Target, an adhesin from Photorhabdus bodei: MESKAYDSRLPIPEVTKASNGFEIKSNTKHTPGAQGFRPNAGVEPRNSLELFERSIPTKDPKIRLSIDSQGDIHRFFNESKDGTGAFHWSGSSGDKNNALGNRELKNFNKEIKELRNKK

Starting binder, a nanobody of 122 residues: QVQLAESGGGLVQAGGSLRLSCAASGRTFETLFSGWFRQAPGKERDFVAGIFWDGSDPYYADSVKGRFTITRDNYKNTLYLQMDSLKPEDTAVYYCKGLFYFPEDDVFEIVWGQGTLVTVSS

The site combined a helical stretch of the target (N102, L105, N109, I112, K113, R116) with strand residues I67, G71, D72 and I73, the loop at S69 and Q70, and loop residues such as K106 and K119. Initially the binder's CDR3 lay mainly along the helical stretch, while CDR1 and CDR2 reached the S69 loop and R116.

Numbering runs sequentially along each chain, without an antibody scheme. Each round made swaps in the baseline, the best binder up to that point. All structures and binding outcomes here were computed, and none was measured.

## Round 1: F52L and L99F

F52L in CDR2 and L99F in CDR3 together gave a large predicted loss. F52 had rested against target I67, S69 and K119, while L99 grazed I67, G71 and I73. The variant could not be placed reliably, so neither the lost ring nor the added one could be singled out.

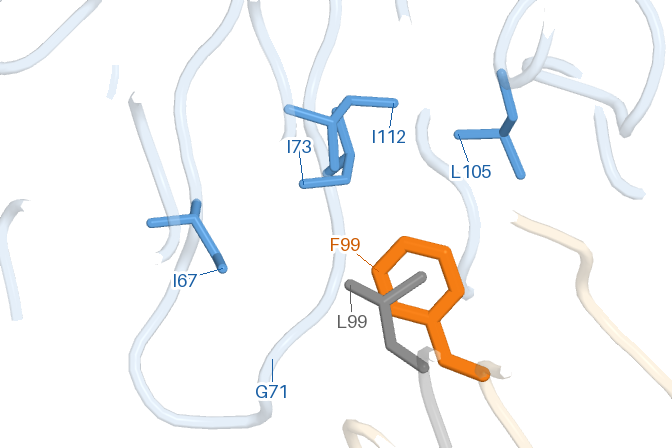
L99F beside target I67, G71 and I73, with the old side chain gray, the new one orange and target residues blue. In every panel, a dashed line is a polar contact in that particular model; the text goes by what most predictions agree on, which may be fewer bonds.

## Round 2: D106H

With D106H in CDR3, the binder was predicted to bind more weakly. Histidine kept the backbone hydrogen bond to target N109 but lost aspartate's other bond to it and the salt bridge with K113. Giving up a negative charge beside that lysine probably mattered, although binder E30 gained a bridge to target R116.

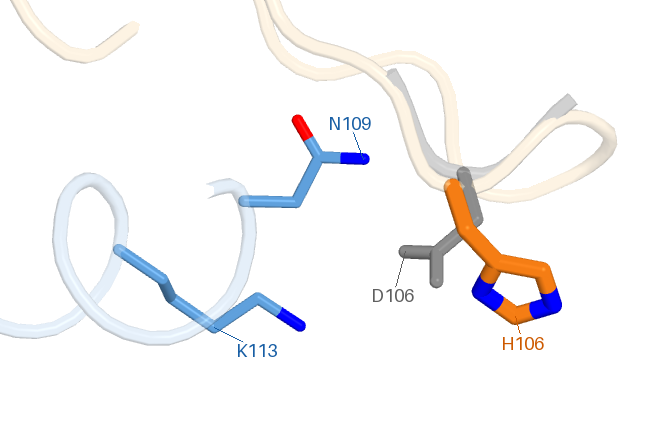
D106H with target N109 and K113.

## Round 3: V107A

V107A, in CDR3, scored above the baseline and replaced it. Both valine and alanine leaned on target K106, so that contact evidently needed little bulk. The contacts did not explain the gain itself.

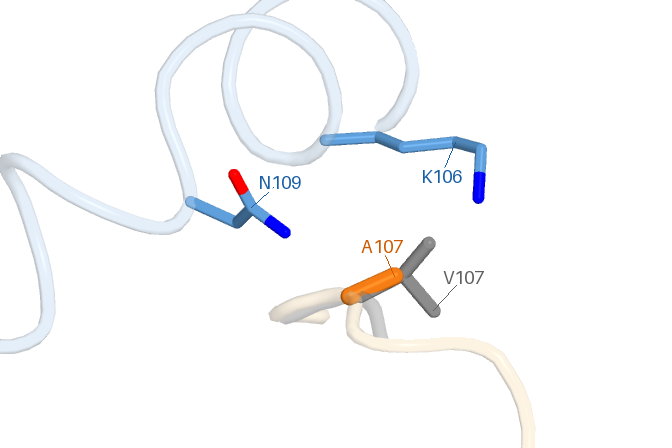
V107A with target K106 and N109.

## Round 4: F33L and D106G

Pairing F33L in CDR1 with D106G produced a large predicted loss, and no dependable structure of the complex. The swaps removed both a ring lying against target Q70 and G71 and the carboxylate facing K113; either could have been responsible.

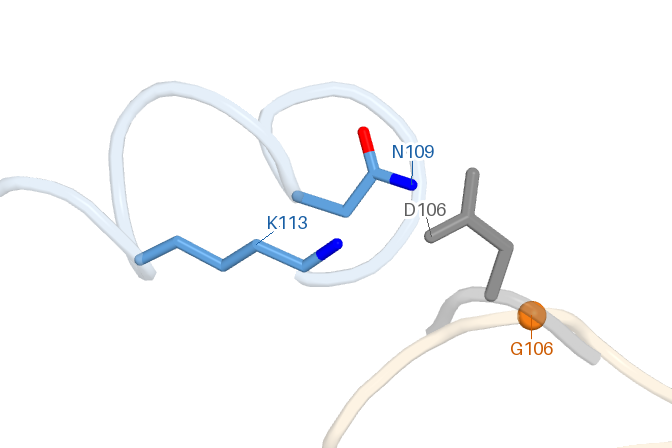
D106G near target N109 and K113, overlaid on the earlier design's pose.

## Round 5: K97Q

The CDR3 swap K97Q scored far below the baseline. Lysine had formed a salt bridge with target D72 and a hydrogen bond to the Q70 backbone, whereas the shorter, neutral glutamine held no lasting contact. As a lone swap, it pointed to that charged link as an anchor.

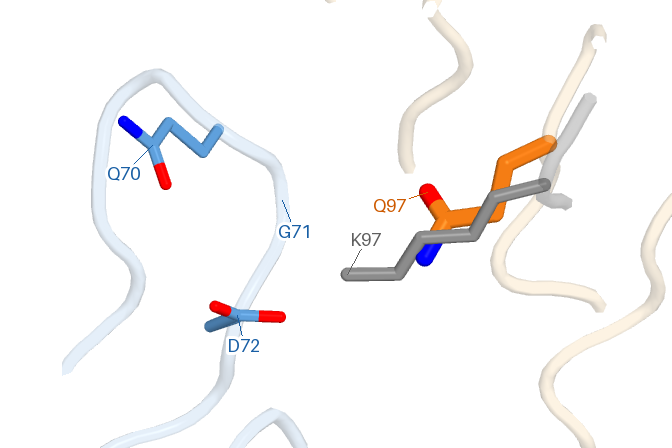
K97Q with target Q70, G71 and D72.

## Round 6: F33Y and F52D

A binder carrying F33Y and F52D was predicted to bind far more weakly, and its placement was uncertain. Tyrosine added a hydroxyl to the ring by target Q70 and G71, while aspartate put charge where a ring had covered I67. Burying charge is generally costly, but these effects were not separated.

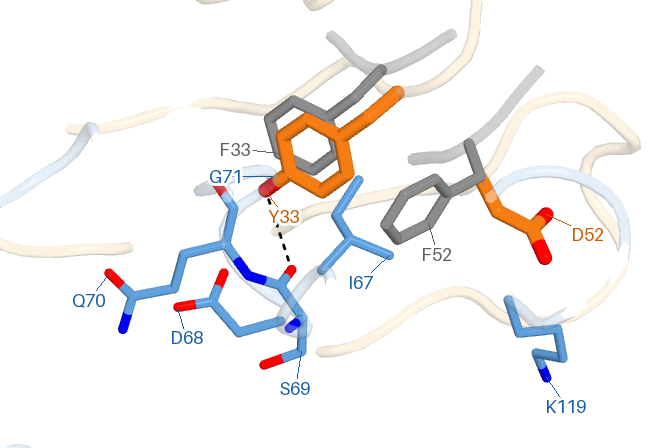
F33Y and F52D near target I67, S69, Q70, G71 and K119.

## Round 7: L32V and D106Y

L32V in CDR1, with D106Y, brought a large predicted loss. Valine still touched target R116, but tyrosine retained only the backbone bond to N109. Target K113 lost its contacts with both binder 106 and Y101, a plausible cost that the return of E30's bridge to R116 did not offset.

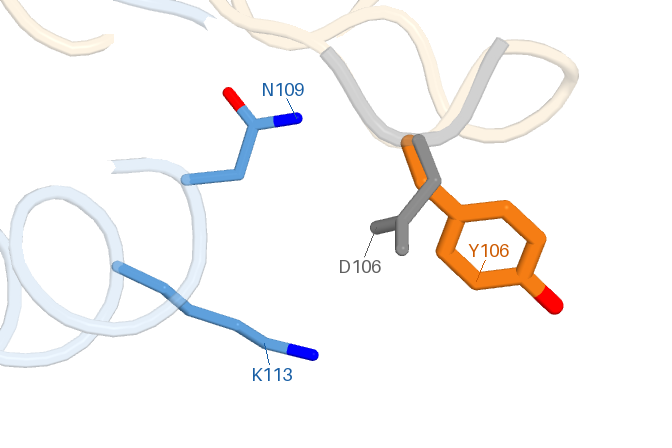
D106Y with target N109 and K113.

## Round 8: Y59D and D105L

Y59D in CDR2 and D105L in CDR3 scored about level with the baseline and were not kept. Aspartate stayed against target S69 and added a hydrogen bond, while the new leucine bonded through its backbone to target K106. Extra hydrogen bonds brought no net benefit, perhaps because they merely replaced bonds to water.

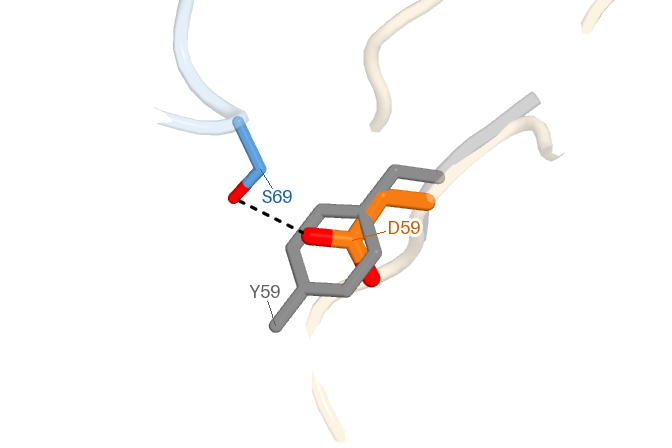
Y59D with target S69.

## Round 9: Y101L, A107T and F108W

The CDR3 swaps Y101L, A107T and F108W yielded a predicted gain and became the new baseline. F108 had lain against target N109, I112 and K113; the larger tryptophan covered I73, L105, K106, N109 and I112, with hydrogen bonds to K106 and N109.

Leucine gave up tyrosine's bond to target K113 but packed against K113 and R116. Threonine left K106 and only brushed N109. Binder L99 settled onto target I73, while E109 and I110 lost packing on target N102 and L105. Fuller coverage of the hydrophobic patch was a plausible explanation, though no swap was isolated.

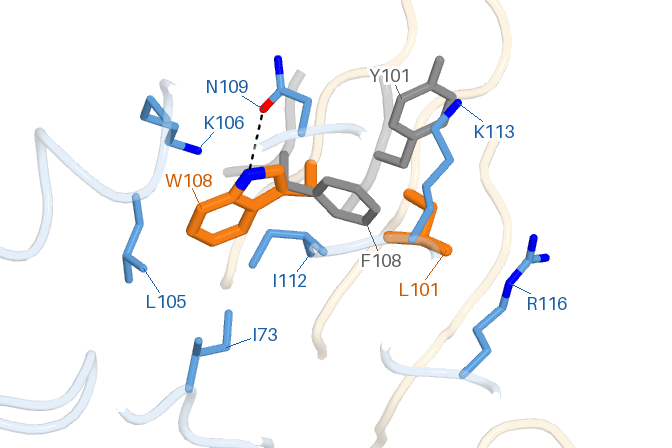
F108W and Y101L with target I73, L105, N109, I112, K113 and R116.

## Round 10: L101W and W108D

L101W combined with W108D scored far below the baseline, leaving no trustworthy binding geometry. Position 101 grew bulkier beside target K113 and R116, while a small acid replaced the ring over I73, L105 and I112. Crowding, lost hydrophobic cover or both may have contributed.

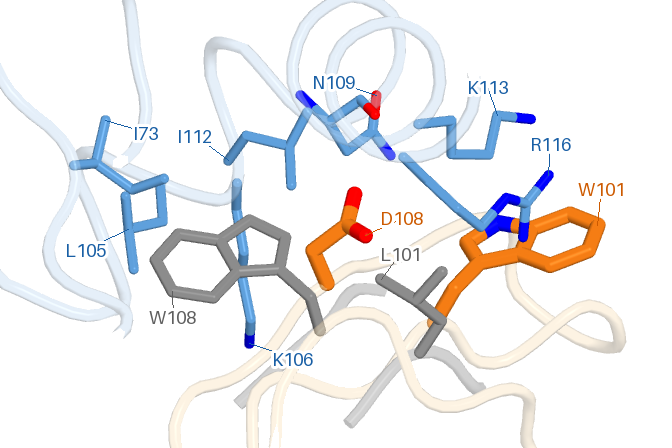
W108D and L101W near target I73, L105, I112, K113 and R116.

## Round 11: F33L, F52M and D54P

A large predicted loss followed F33L, F52M and D54P. The rings against target Q70 and I67 were both removed, and proline may have constrained CDR2 where D54 had skimmed target K119. With no reliable placement, the cause remained open.

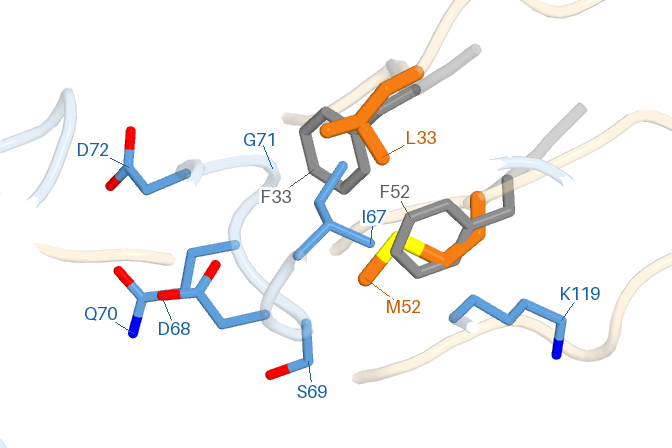
F52M and F33L near target I67, Q70, G71 and K119, overlaid on the earlier design's pose.

## Round 12: L32I and P103E

With L32I and the CDR3 swap P103E, the binder was predicted to bind more tightly, and both were carried forward. Isoleucine kept leucine's contact with target R116 and added K113. Glutamate lightly touched target N109 and K113, where proline had made no lasting contact.

Binder E30 gained a salt bridge with target K113, F52 shifted from S69 toward R116, and W53 traded packing on R116 for a backbone hydrogen bond. Better packing and charge matching along this basic stretch may both have helped. In the new baseline, W108 also sat differently, reaching target S93, L100, G101 and N102.

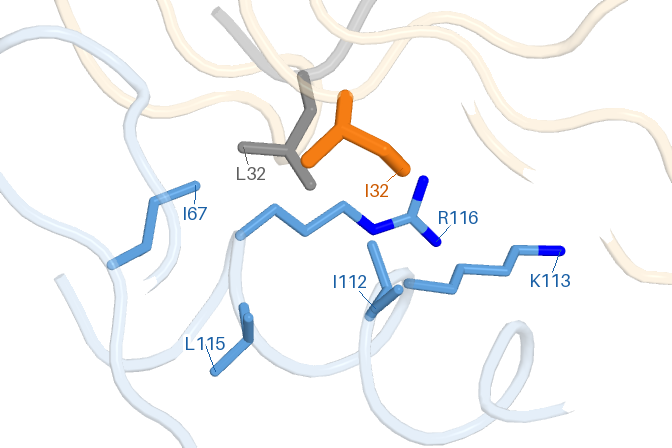
L32I with target I112, K113 and R116.

## Round 13: W108R

On its own, W108R caused a large predicted loss, with no convincing docked arrangement. Tryptophan had covered target I73, L100, L105 and I112 and hydrogen-bonded to N102 and the L105 backbone. Arginine is also large and donates hydrogen bonds, so a broad nonpolar face was probably what this position needed.

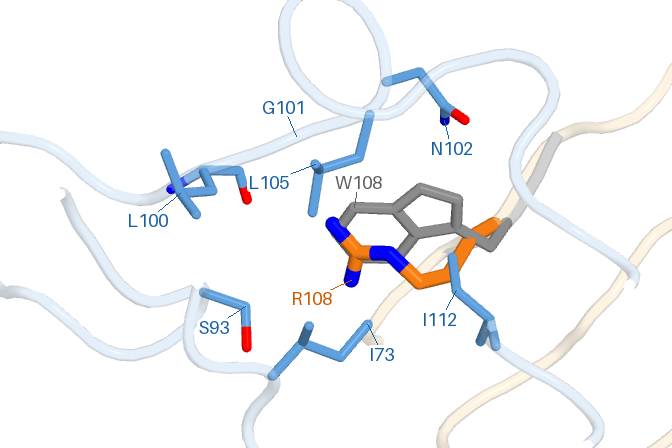
W108R near target I73, L100, N102, L105 and I112, overlaid on the earlier design's pose.

## Round 14: K97R and D106W

K97R and D106W together scored far below the baseline. Arginine preserved the links to target D72 and Q70 and added a bond to the G71 backbone. Tryptophan remained on target N109 but lost aspartate's contacts with N107, including a bond between the backbones. That suggested trouble at 106, without clearing arginine.

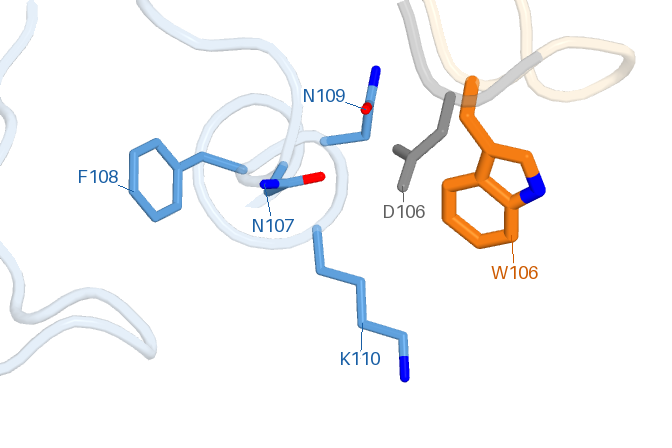
D106W with target N107, F108, N109 and K110.

## Round 15: Y59R, L99W and T107I

Y59R, L99W and T107I left the binder predicted to bind far more weakly. Tryptophan extended leucine's contact with target I73 to I67 and I112. However, arginine lost the bond to the S69 backbone, and isoleucine lost threonine's hold on N102, K106 and N109. Binder E30 and I32 also parted from target K113, so added bulk may have displaced neighbouring contacts.

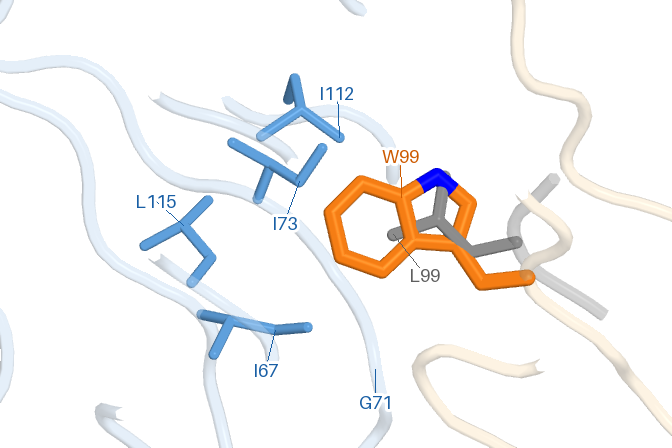
L99W with target I67, I73 and I112.

## Round 16: S56N, D106I and W108Y

S56N in CDR2, with D106I and W108Y, registered a predicted loss. Asparagine dropped serine's hydrogen bond to target K119, and isoleucine touched N107 and N109 without aspartate's hydrogen bonds. Tyrosine still lay against target L105 and I112 but missed I73 and S93, apparently an incomplete substitute, though its share of the loss was unknown.

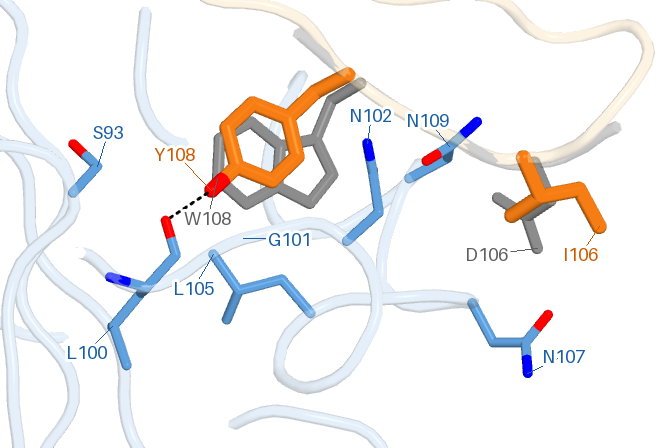
W108Y and D106I with target L100, N102, L105, N107 and N109.

## Round 17: F33V, Y59W and L99F

The combination of F33V, Y59W and L99F scored far below the baseline and could not be positioned with confidence. It shrank the side chain against target Q70 and G71 while enlarging those facing S69 and I73. A poorer shape match was plausible but could not be traced to one swap.

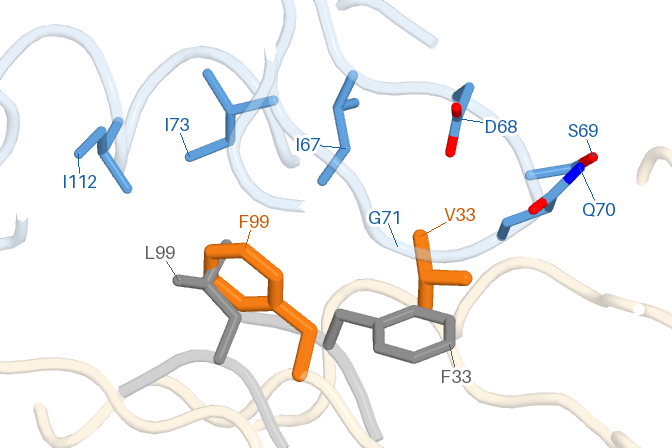
L99F and F33V near target S69, Q70, G71 and I73.

## Round 18: I32F, F33Y and W108V

I32F, F33Y and W108V amounted to a large predicted loss. Phenylalanine left target K113 but reached I67, I112 and L115, and tyrosine added bonds to the S69 and Q70 backbones. Valine touched only target N109 and I112, abandoning most of tryptophan's footprint, which may have outweighed those additions.

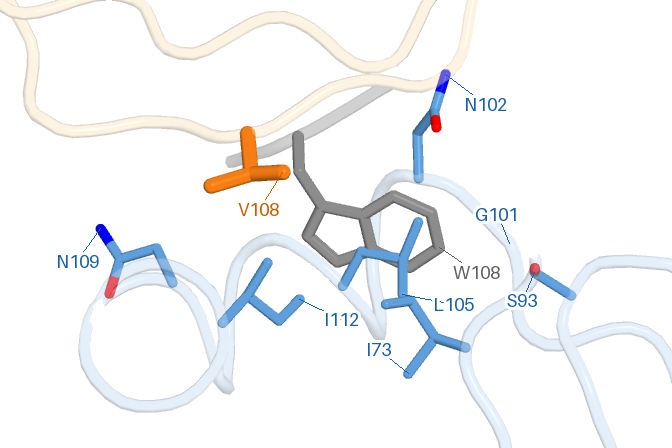
W108V with target I73, N102, L105, N109 and I112.

## The best design and what the target wants

The round 12 design was the best overall, scoring far above the start with a confidently predicted interface. It differed from the start by L32I, Y101L, P103E, V107T and F108W.

Final sequence: QVQLAESGGGLVQAGGSLRLSCAASGRTFETIFSGWFRQAPGKERDFVAGIFWDGSDPYYADSVKGRFTITRDNYKNTLYLQMDSLKPEDTAVYYCKGLFLFEEDDTWEIVWGQGTLVTVSS

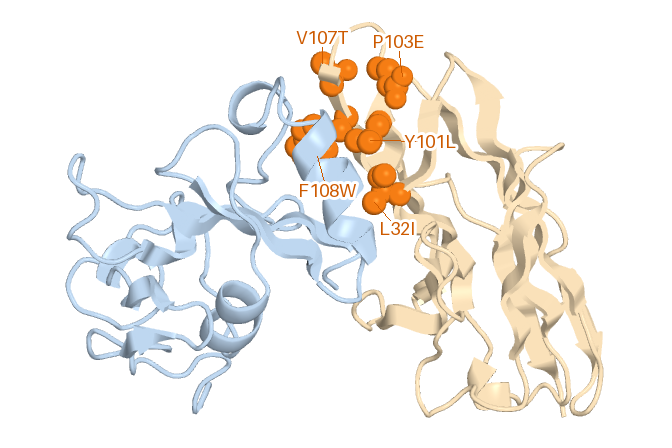
The final complex, target pale blue and binder pale orange, with side chains that differ from the start as orange spheres.

The predictions favored tryptophan at binder 108 over the target's I73, L105 and I112 patch, lysine at 97 against target D72 and Q70, and aspartate at 106 beside target N107 and N109. These had the firmest support, since replacing each alone brought a predicted loss.

With less certainty, they favored phenylalanines at binder 33 and 52 against target Q70, G71 and I67, leucine at 99 on I73, and alanine or threonine at 107. Along the target's basic K113, R116 and K119, the best design offered aliphatic I32 and L101 alongside acidic E30, D54 and E103.

The changes to avoid, by these predictions, were a charged or smaller residue at 108, loss of the charge at 97 or 106 and, tentatively, an aromatic ring at 99. New contacts tended not to pay when established ones were lost.